# Designing a nanobody against an anti-sigma factor antagonist

The target is an anti-sigma factor antagonist from an unclassified Spirochaetota bacterium.

Target sequence: MEKITIQKAKNLIEIHINGNLNIHSIDLLENKFRDVLSESGLTNTIIVNCEKLDSIDSSGLGMLISLSKQTEKKEIDFYLYGLSRKISALFDISNLDKYFKIISEEEYRSLKE

Starting nanobody, numbered sequentially along its chain: EVQLVESGGGLVQPGGSLRLSCAASGRTDDVQRMGWYRQAPGKGRELVAGIKLRTGEIGYADSVKGRFTISRDNAKNTLYLQMNSLRPEDTAVYYCAFRLRPPPNVPISSLTYWGQGTLVTVSS

Co-folded model of the target and the binder:
């Protein structure tokens, strides 16, 4: 299974992060994201699907912050989905749940309709 | 709060044209993007054309490129959709939508304001 996979649908792009997001994998995520952003147009939403994200370190968190800023410049909504309980707790302690829009399963399914 | 009113729908023959209007009232200070959506019978709502307000970027669905043109009149707070070369498959209820800039703690469903819709029927 690839560490970073892309699904395109309608005006939404979903990016799956599988495994670990750390100093060894952030460059792959950034490169895939750059390709996605070069294909602007009708795209108004990016979902980073973290259902298979096992671990994340400070490099990974910094990368997500950087990507969020890049989407803001393009007026593209940036959402996180599927954080594990362990990673959600890390986001809560770090106040990153106030920085990122972490969507619920209902919101995720509504966006994918 | 934003209120949106669409107008300009109707019955038109294939190859004809219509111009839809969406008049906005209320607070529009934080609008991030505007768009026209359509929903054909038995199908989901699809984004047809959109404008991102800060960058000015405009996008169209492939099915309408070259036939539809989205535009806005800031002085009148109105969004338009010029629809040319209409086809029977363009038959749908058309909705305008204004999307506000999201704060982090607000449900995403509350950020989009929708009009009531205007019916476009393309039939001979």
């Amino acid at each position: 299974m690839e560490k970073i996979t892309i699904q395109k649908a309608k005006n939404l792009i979903e990016i799956h992060i599988n495994g670990n997001l750390n100093i060894h994998s952030i460059d792959l995520l950034e490169n895939k994201f750059r390709d996605v952003l070069s294909e602007s147009g009708l795209t108004n939403t990016i979902i980073v699907n973290c259902e298979k994200l096992d671990s994340i370190d400070s490099s990974g968190l910094g990368m997500l912050i950087s990507l969020s800023k890049q989407t803001e410049k393009k007026e593209i909504d940036f959402y996180l989905y599927g954080l594990s309980r362990k990673i959600s707790a890390l986001f809560d302690i770090s106040n990153l749940d106030k920085y990122f829009k972490i969507i619920s399963e209902e919101e995720y399914r509504s966006l994918k309709e | 709060e934003v209120q949106l009113v669409e107008s300009g729908g109707g019955l038109v023959q294939p190859g004809g044209s219509l111009r839809l209007s969406c008049a906005a009232s209320g607070r529009t200070d934080d609008v991030q993007r505007m768009g026209w959506y359509r929903q054909a019978p038995g199908k989901g709502r699809e984004l047809v054309a959109g404008i991102k307000l800060r960058t000015g970027e405009i996008g169209y669905a492939d099915s309408v490129k070259g036939r539809f043109t989205i535009s806005r009149d800031n002085a009148k707070n109105t969004l338009y959709l010029q629809m040319n070369s209409l086809r029977p498959e363009d038959t749908a209820v058309y909705y305008c939508a204004f999307r506000l800039r999201p704060p982090p703690n607000v449900p995403i469903s509350s950020l989009t304001y929708w009009g009531q819709g205007t019916l476009v029927t393309v039939s001979s």

All structures and outcomes here are computed predictions, plausible but not confirmed by measurement.

## 1. Q32S, K52R, P104L and I108V

Binder Q32 grazes target E75 and D77, while binder K52 hydrogen-bonds to the target's T43 backbone and rests against E75. In CDR3, P104 has no steady partner, and I108 lies against target Y79, K101, E107 and L111. Is the edited design predicted to bind more strongly or more weakly than the starting one?

More weakly. Binder R52 and L104 gain contacts, but V108 loses target K101, and binder T55 loses its side-chain hydrogen bond to target E75. The losses may outweigh the gains, though no single edit can be blamed.

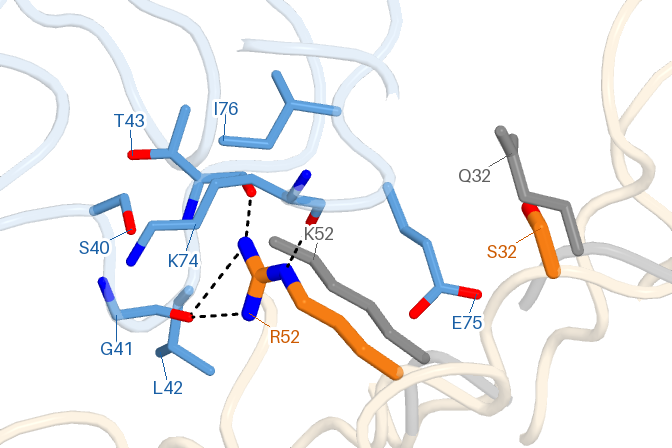
K52R and Q32S near target G41, T43, K74 and E75, with old side chains gray, new ones orange and target residues blue. Throughout, dashed lines are the polar contacts of just the one model drawn; the text follows the consensus of the predictions, so the two can differ.

## 2. R99I

In CDR3, R99 forms a salt bridge with target D77 and a hydrogen bond with target Y79. Does R99I improve predicted binding over the incumbent, still the starting design?

No, binding is on a par. Isoleucine finds no steady partner, but binder R33 still pairs with target D77 and binder Q32 now hydrogen-bonds to it, which may compensate.

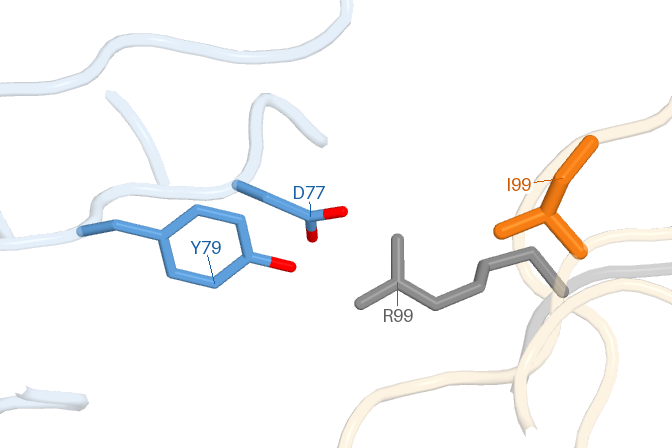
R99I beside target D77 and Y79.

## 3. Q32T

Q32, in CDR1, only brushes target E75 and D77. Is Q32T bad news for predicted binding?

No, it is neutral. The shorter threonine still brushes target E75, and such a marginal contact probably contributes little.

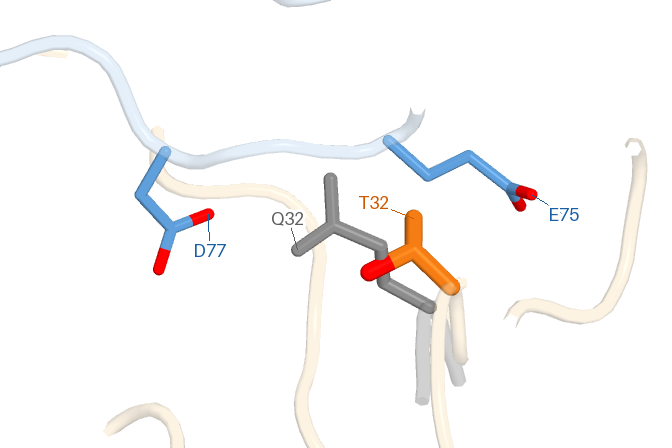
Q32T beside target E75 and D77.

## 4. P103L

P103, in CDR3, has no lasting contact with the target. What does P103L do to predicted binding strength?

It increases, and this design becomes the incumbent. Leucine itself only skims target K101, but binder P102, P104 and Q32 now settle against target D77, F100 and E75, respectively. Replacing a rigid proline may let the loop seat better.

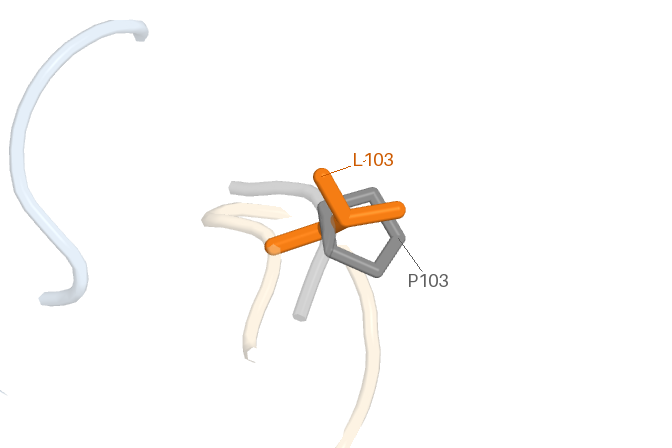
P103L, with no target residue close enough to be drawn.

## 5. G59A

G59, in CDR2, lightly touches target G41 and L42. Is G59A predicted to be better, worse or the same as the incumbent?

Worse. Alanine sits more closely against both residues, so the contacts do not readily explain the decline. Its methyl group may crowd this target loop.

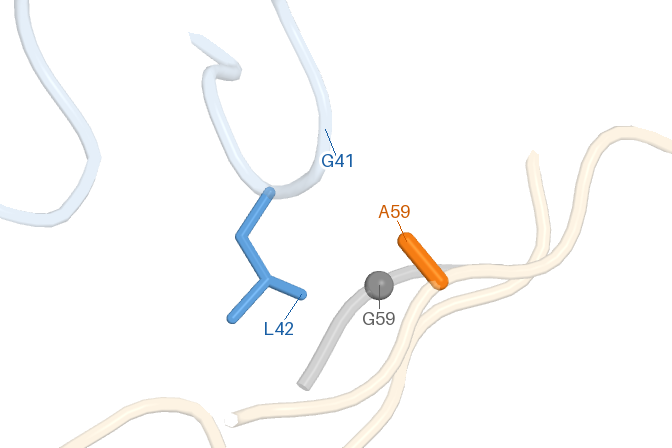
G59A beside target G41 and L42.

## 6. Q32T with L103 present

In the incumbent, binder Q32 now rests against target E75. Does Q32T make a stronger or weaker predicted binder in this setting?

Neither, it is about level. Threonine barely reaches target E75, suggesting that even the closer glutamine contact is dispensable.

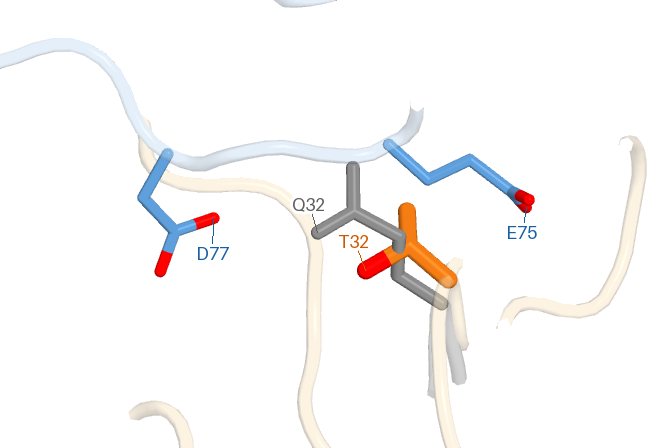
Q32T near target E75 and D77.

## 7. L53H, P107I, I108M and L111I

The backbone of binder L53 hydrogen-bonds to target E75. In CDR3, P107 grazes target K101 and E107, and L111 grazes target Y79. Binder I108 nestles against target Y79, E107 and L111, with a backbone hydrogen bond to E107. Do these edits improve predicted binding?

No, it declines sharply. Binder I107 gains closer contact with target K101, but H53 loses the backbone bond and M108 retains only packing against target E107. Loosening both loops probably hurts, though the edits cannot be separated.

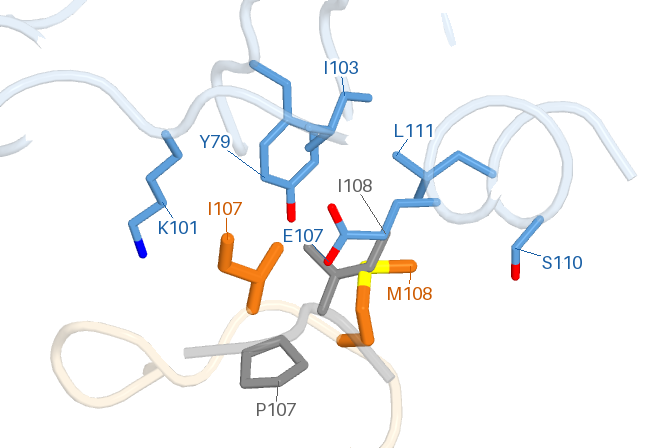
I108M and P107I near target Y79, K101, E107 and L111.

## 8. Q32L

Binder Q32 leans on target E75. Is the nonpolar replacement Q32L bad news for predicted binding?

No, it makes little difference. Leucine leans on the same residue. With glutamine, threonine and leucine performing alike, this position seems tolerant.

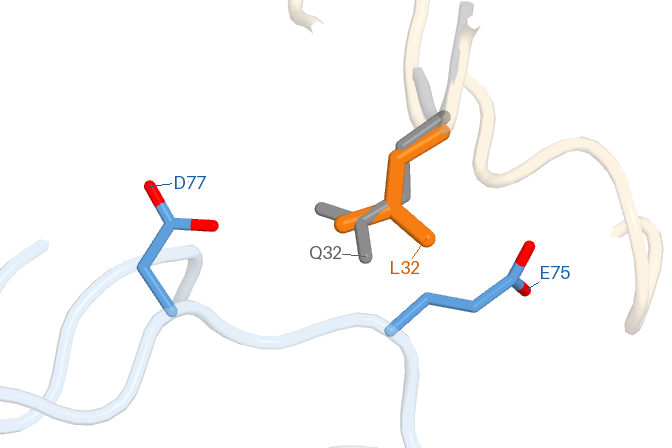
Q32L beside target E75 and D77.

## 9. T55N

T55, in CDR2, lies against target E75 and hydrogen-bonds to it through both backbone and side chain. How does T55N affect predicted binding strength?

It decreases greatly. Asparagine keeps only the backbone bond, and binder R54 loses its bond to the target's E72 backbone. Threonine's hydroxyl probably meets the E75 carboxylate at a geometry the longer amide cannot match.

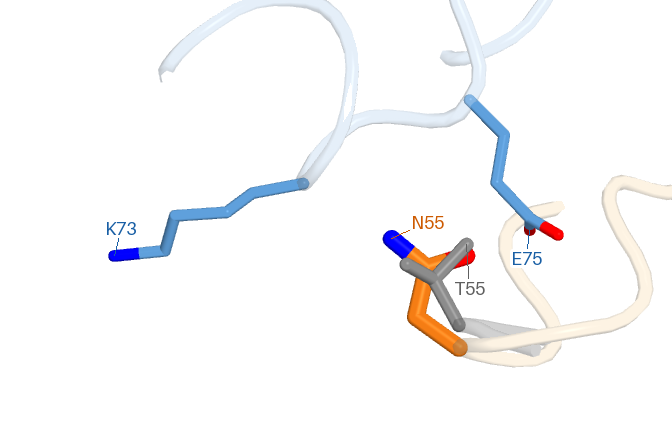
T55N beside target K73 and E75.

## 10. P102V

P102, in CDR3, sits against target D77. Is P102V predicted to be better, worse or the same as the incumbent?

Better, and it joins L103 in the new incumbent. Valine touches target D77, Y79 and K101, binder I108 regains target K101, and binder R101 forms a salt bridge with target E72. The branched side chain probably fits well between the tyrosine ring and the lysine's carbon chain.

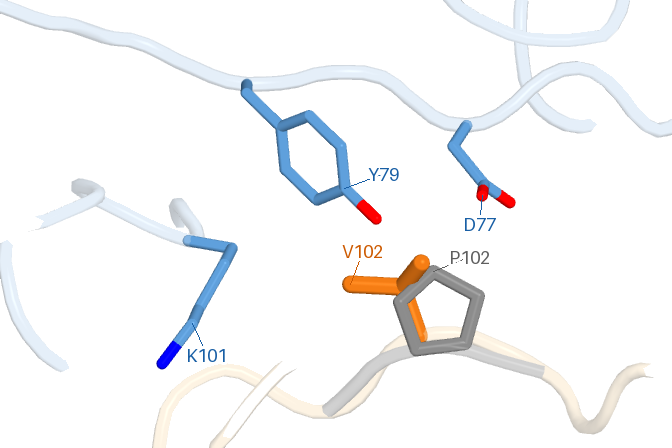
P102V beside target D77, Y79 and K101.

## 11. K52D

K52, in CDR2, donates a hydrogen bond to the target's T43 backbone and lies along target E75. Does K52D make a stronger or weaker predicted binder?

Much weaker, and the complex can no longer be modelled with confidence. Aspartate probably fails because it is short, cannot donate that bond and brings negative charge near target E75.

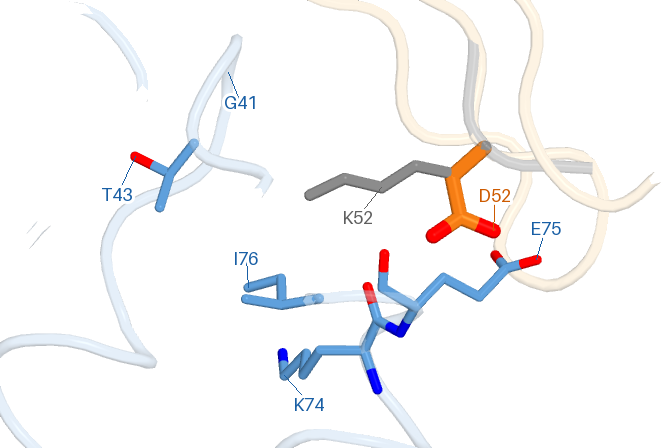
K52D laid onto the earlier design's pose, near target T43, K74 and E75.

## 12. R54Y

R54, in CDR2, hydrogen-bonds to the target's K73 backbone and touches target K73 and E75, while its own backbone bonds to E75. Does R54Y improve predicted binding?

No, it declines. Tyrosine keeps the target E75 contacts but loses K73, and binder R101's salt bridge disappears. Arginine's positive, flexible tip likely suits the backbone carbonyls at this helix end better than a ring does.

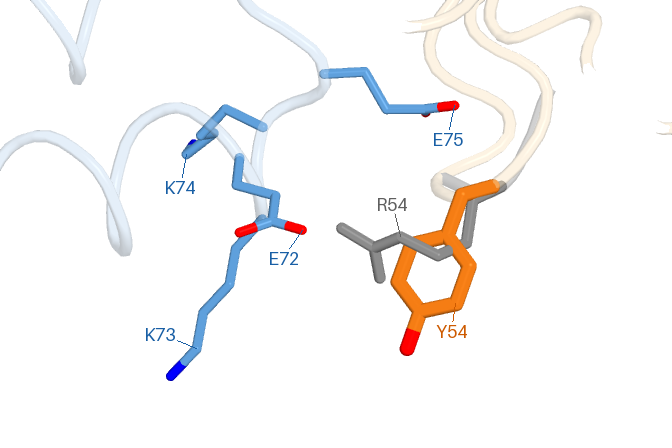
R54Y beside target E72, K73, K74 and E75.

## 13. K52N

Binder K52 spans the gap to the target's T43 backbone, alongside target E75. Is the uncharged K52N bad news for predicted binding?

Yes, it suffers badly, with no reliable binding arrangement found. Since aspartate also fails, the likely problem is losing lysine's reach, its positive charge or both.

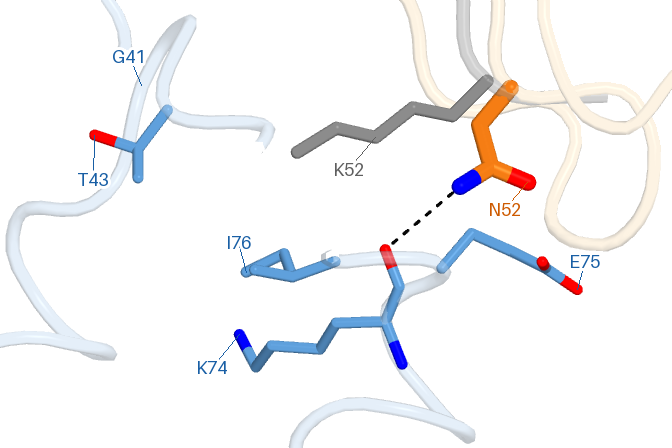
K52N near target T43, K74 and E75.

## 14. G50R, R99T, L103F and P107K

G50, in CDR2, grazes target L42, and binder R99 bonds to target D77 and Y79. Binder L103 and P107 skim target K101, with P107 also near target E107. What do these edits do to predicted binding strength?

It drops steeply, and the nanobody's placement becomes uncertain. A bulky arginine in place of glycine could collide with the target's L42 loop, but this edit is not tested alone.

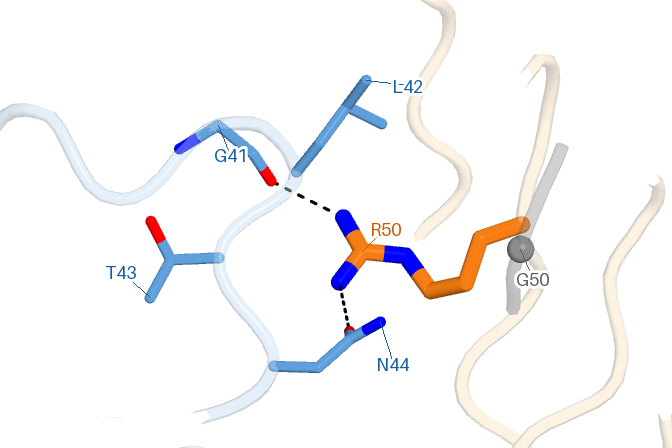
G50R near target G41, L42, T43 and N44.

## 15. Q32T, R33H, L53V and P104V

Binder Q32 and L53 contact target E75. R33, in CDR1, touches target N44, bonds to the E75 backbone and forms a salt bridge with D77. Binder P104 covers target K98, Y99 and F100, and its backbone bonds to target K101. Is the edited design predicted to be better, worse or the same?

Better, and all four edits enter the incumbent. Binder H33 gives up the salt bridge but keeps the other contacts. V53 and V104 retain their backbone bonds, though V104 loses target Y99 and F100. Binder R54 regains the target's E72 backbone, T55 again rests on target E75, and R99 bonds to the target's N44 backbone. The gain may come from this resettling, and no one edit can take credit.

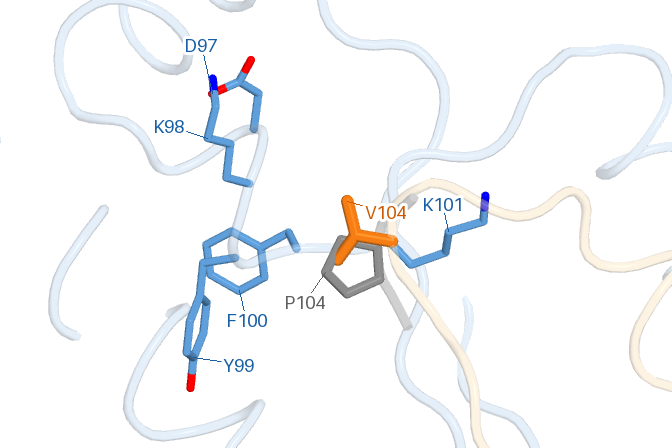
P104V near target K98, Y99, F100 and K101.

## 16. V53I, R54F, G59E and I108L

Binder V53 and R54 make backbone bonds to target E75, and R54 also reaches the target's E72 and K73 backbones. Binder G59 brushes target G41 and L42, while I108 sits against target Y79, E107 and L111. Is the edited design a stronger or weaker predicted binder?

Far weaker, with no trustworthy model of the complex. The cause is not isolated, but an aromatic at binder position 54 and a side chain at 59 both echo earlier single-edit losses.

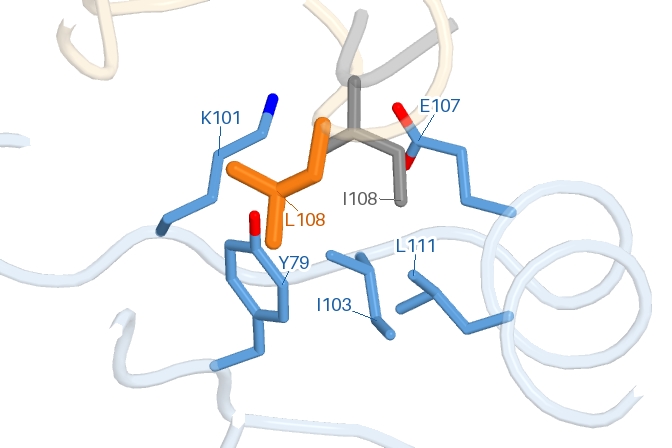
I108L laid onto the earlier design's pose, near target Y79, K101, E107 and L111.

## What this target wants from a binder

The best design is design 15, predicted to bind far better than the start. It carries Q32T, R33H, L53V, P102V, P103L and P104V.

Final sequence: EVQLVESGGGLVQPGGSLRLSCAASGRTDDVTHMGWYRQAPGKGRELVAGIKVRTGEIGYADSVKGRFTISRDNAKNTLYLQMNSLRPEDTAVYYCAFRLRVLVNVPISSLTYWGQGTLVTVSS

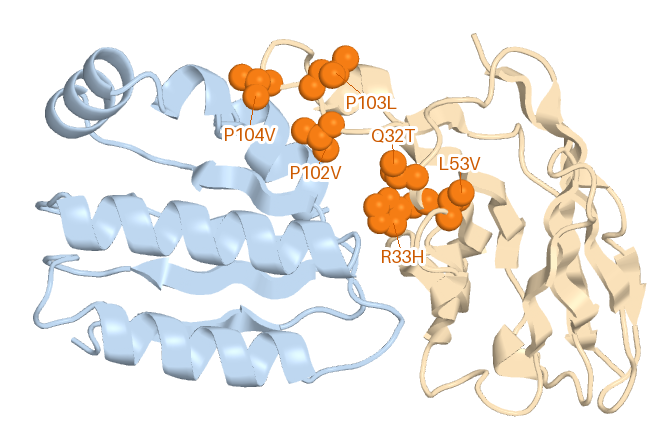
The whole final complex, with the target pale blue, the binder pale orange and side chains that differ from the start as orange spheres.

The predictions favor a CDR2 that grips target E75 and nearby backbone groups. That calls for long, positive side chains at binder positions 52 and 54, as in K52 and R54, and threonine's hydroxyl at 55.

In CDR3, they favor valine at 102 and leucine at 103 over proline. Binder V102 and I108 supply branched, nonpolar side chains against target Y79, while the backbones of V104 and V106 bond to target K101. In the framework, E46 pairs with target K10 and L47 touches target N11 and L42, though neither is varied.

Binder position 32 is forgiving, and each salt bridge to target D77 appears expendable when the other remains. The predictions argue against short polar residues at 52, aromatics at 54, asparagine at 55 and even an alanine in place of G59.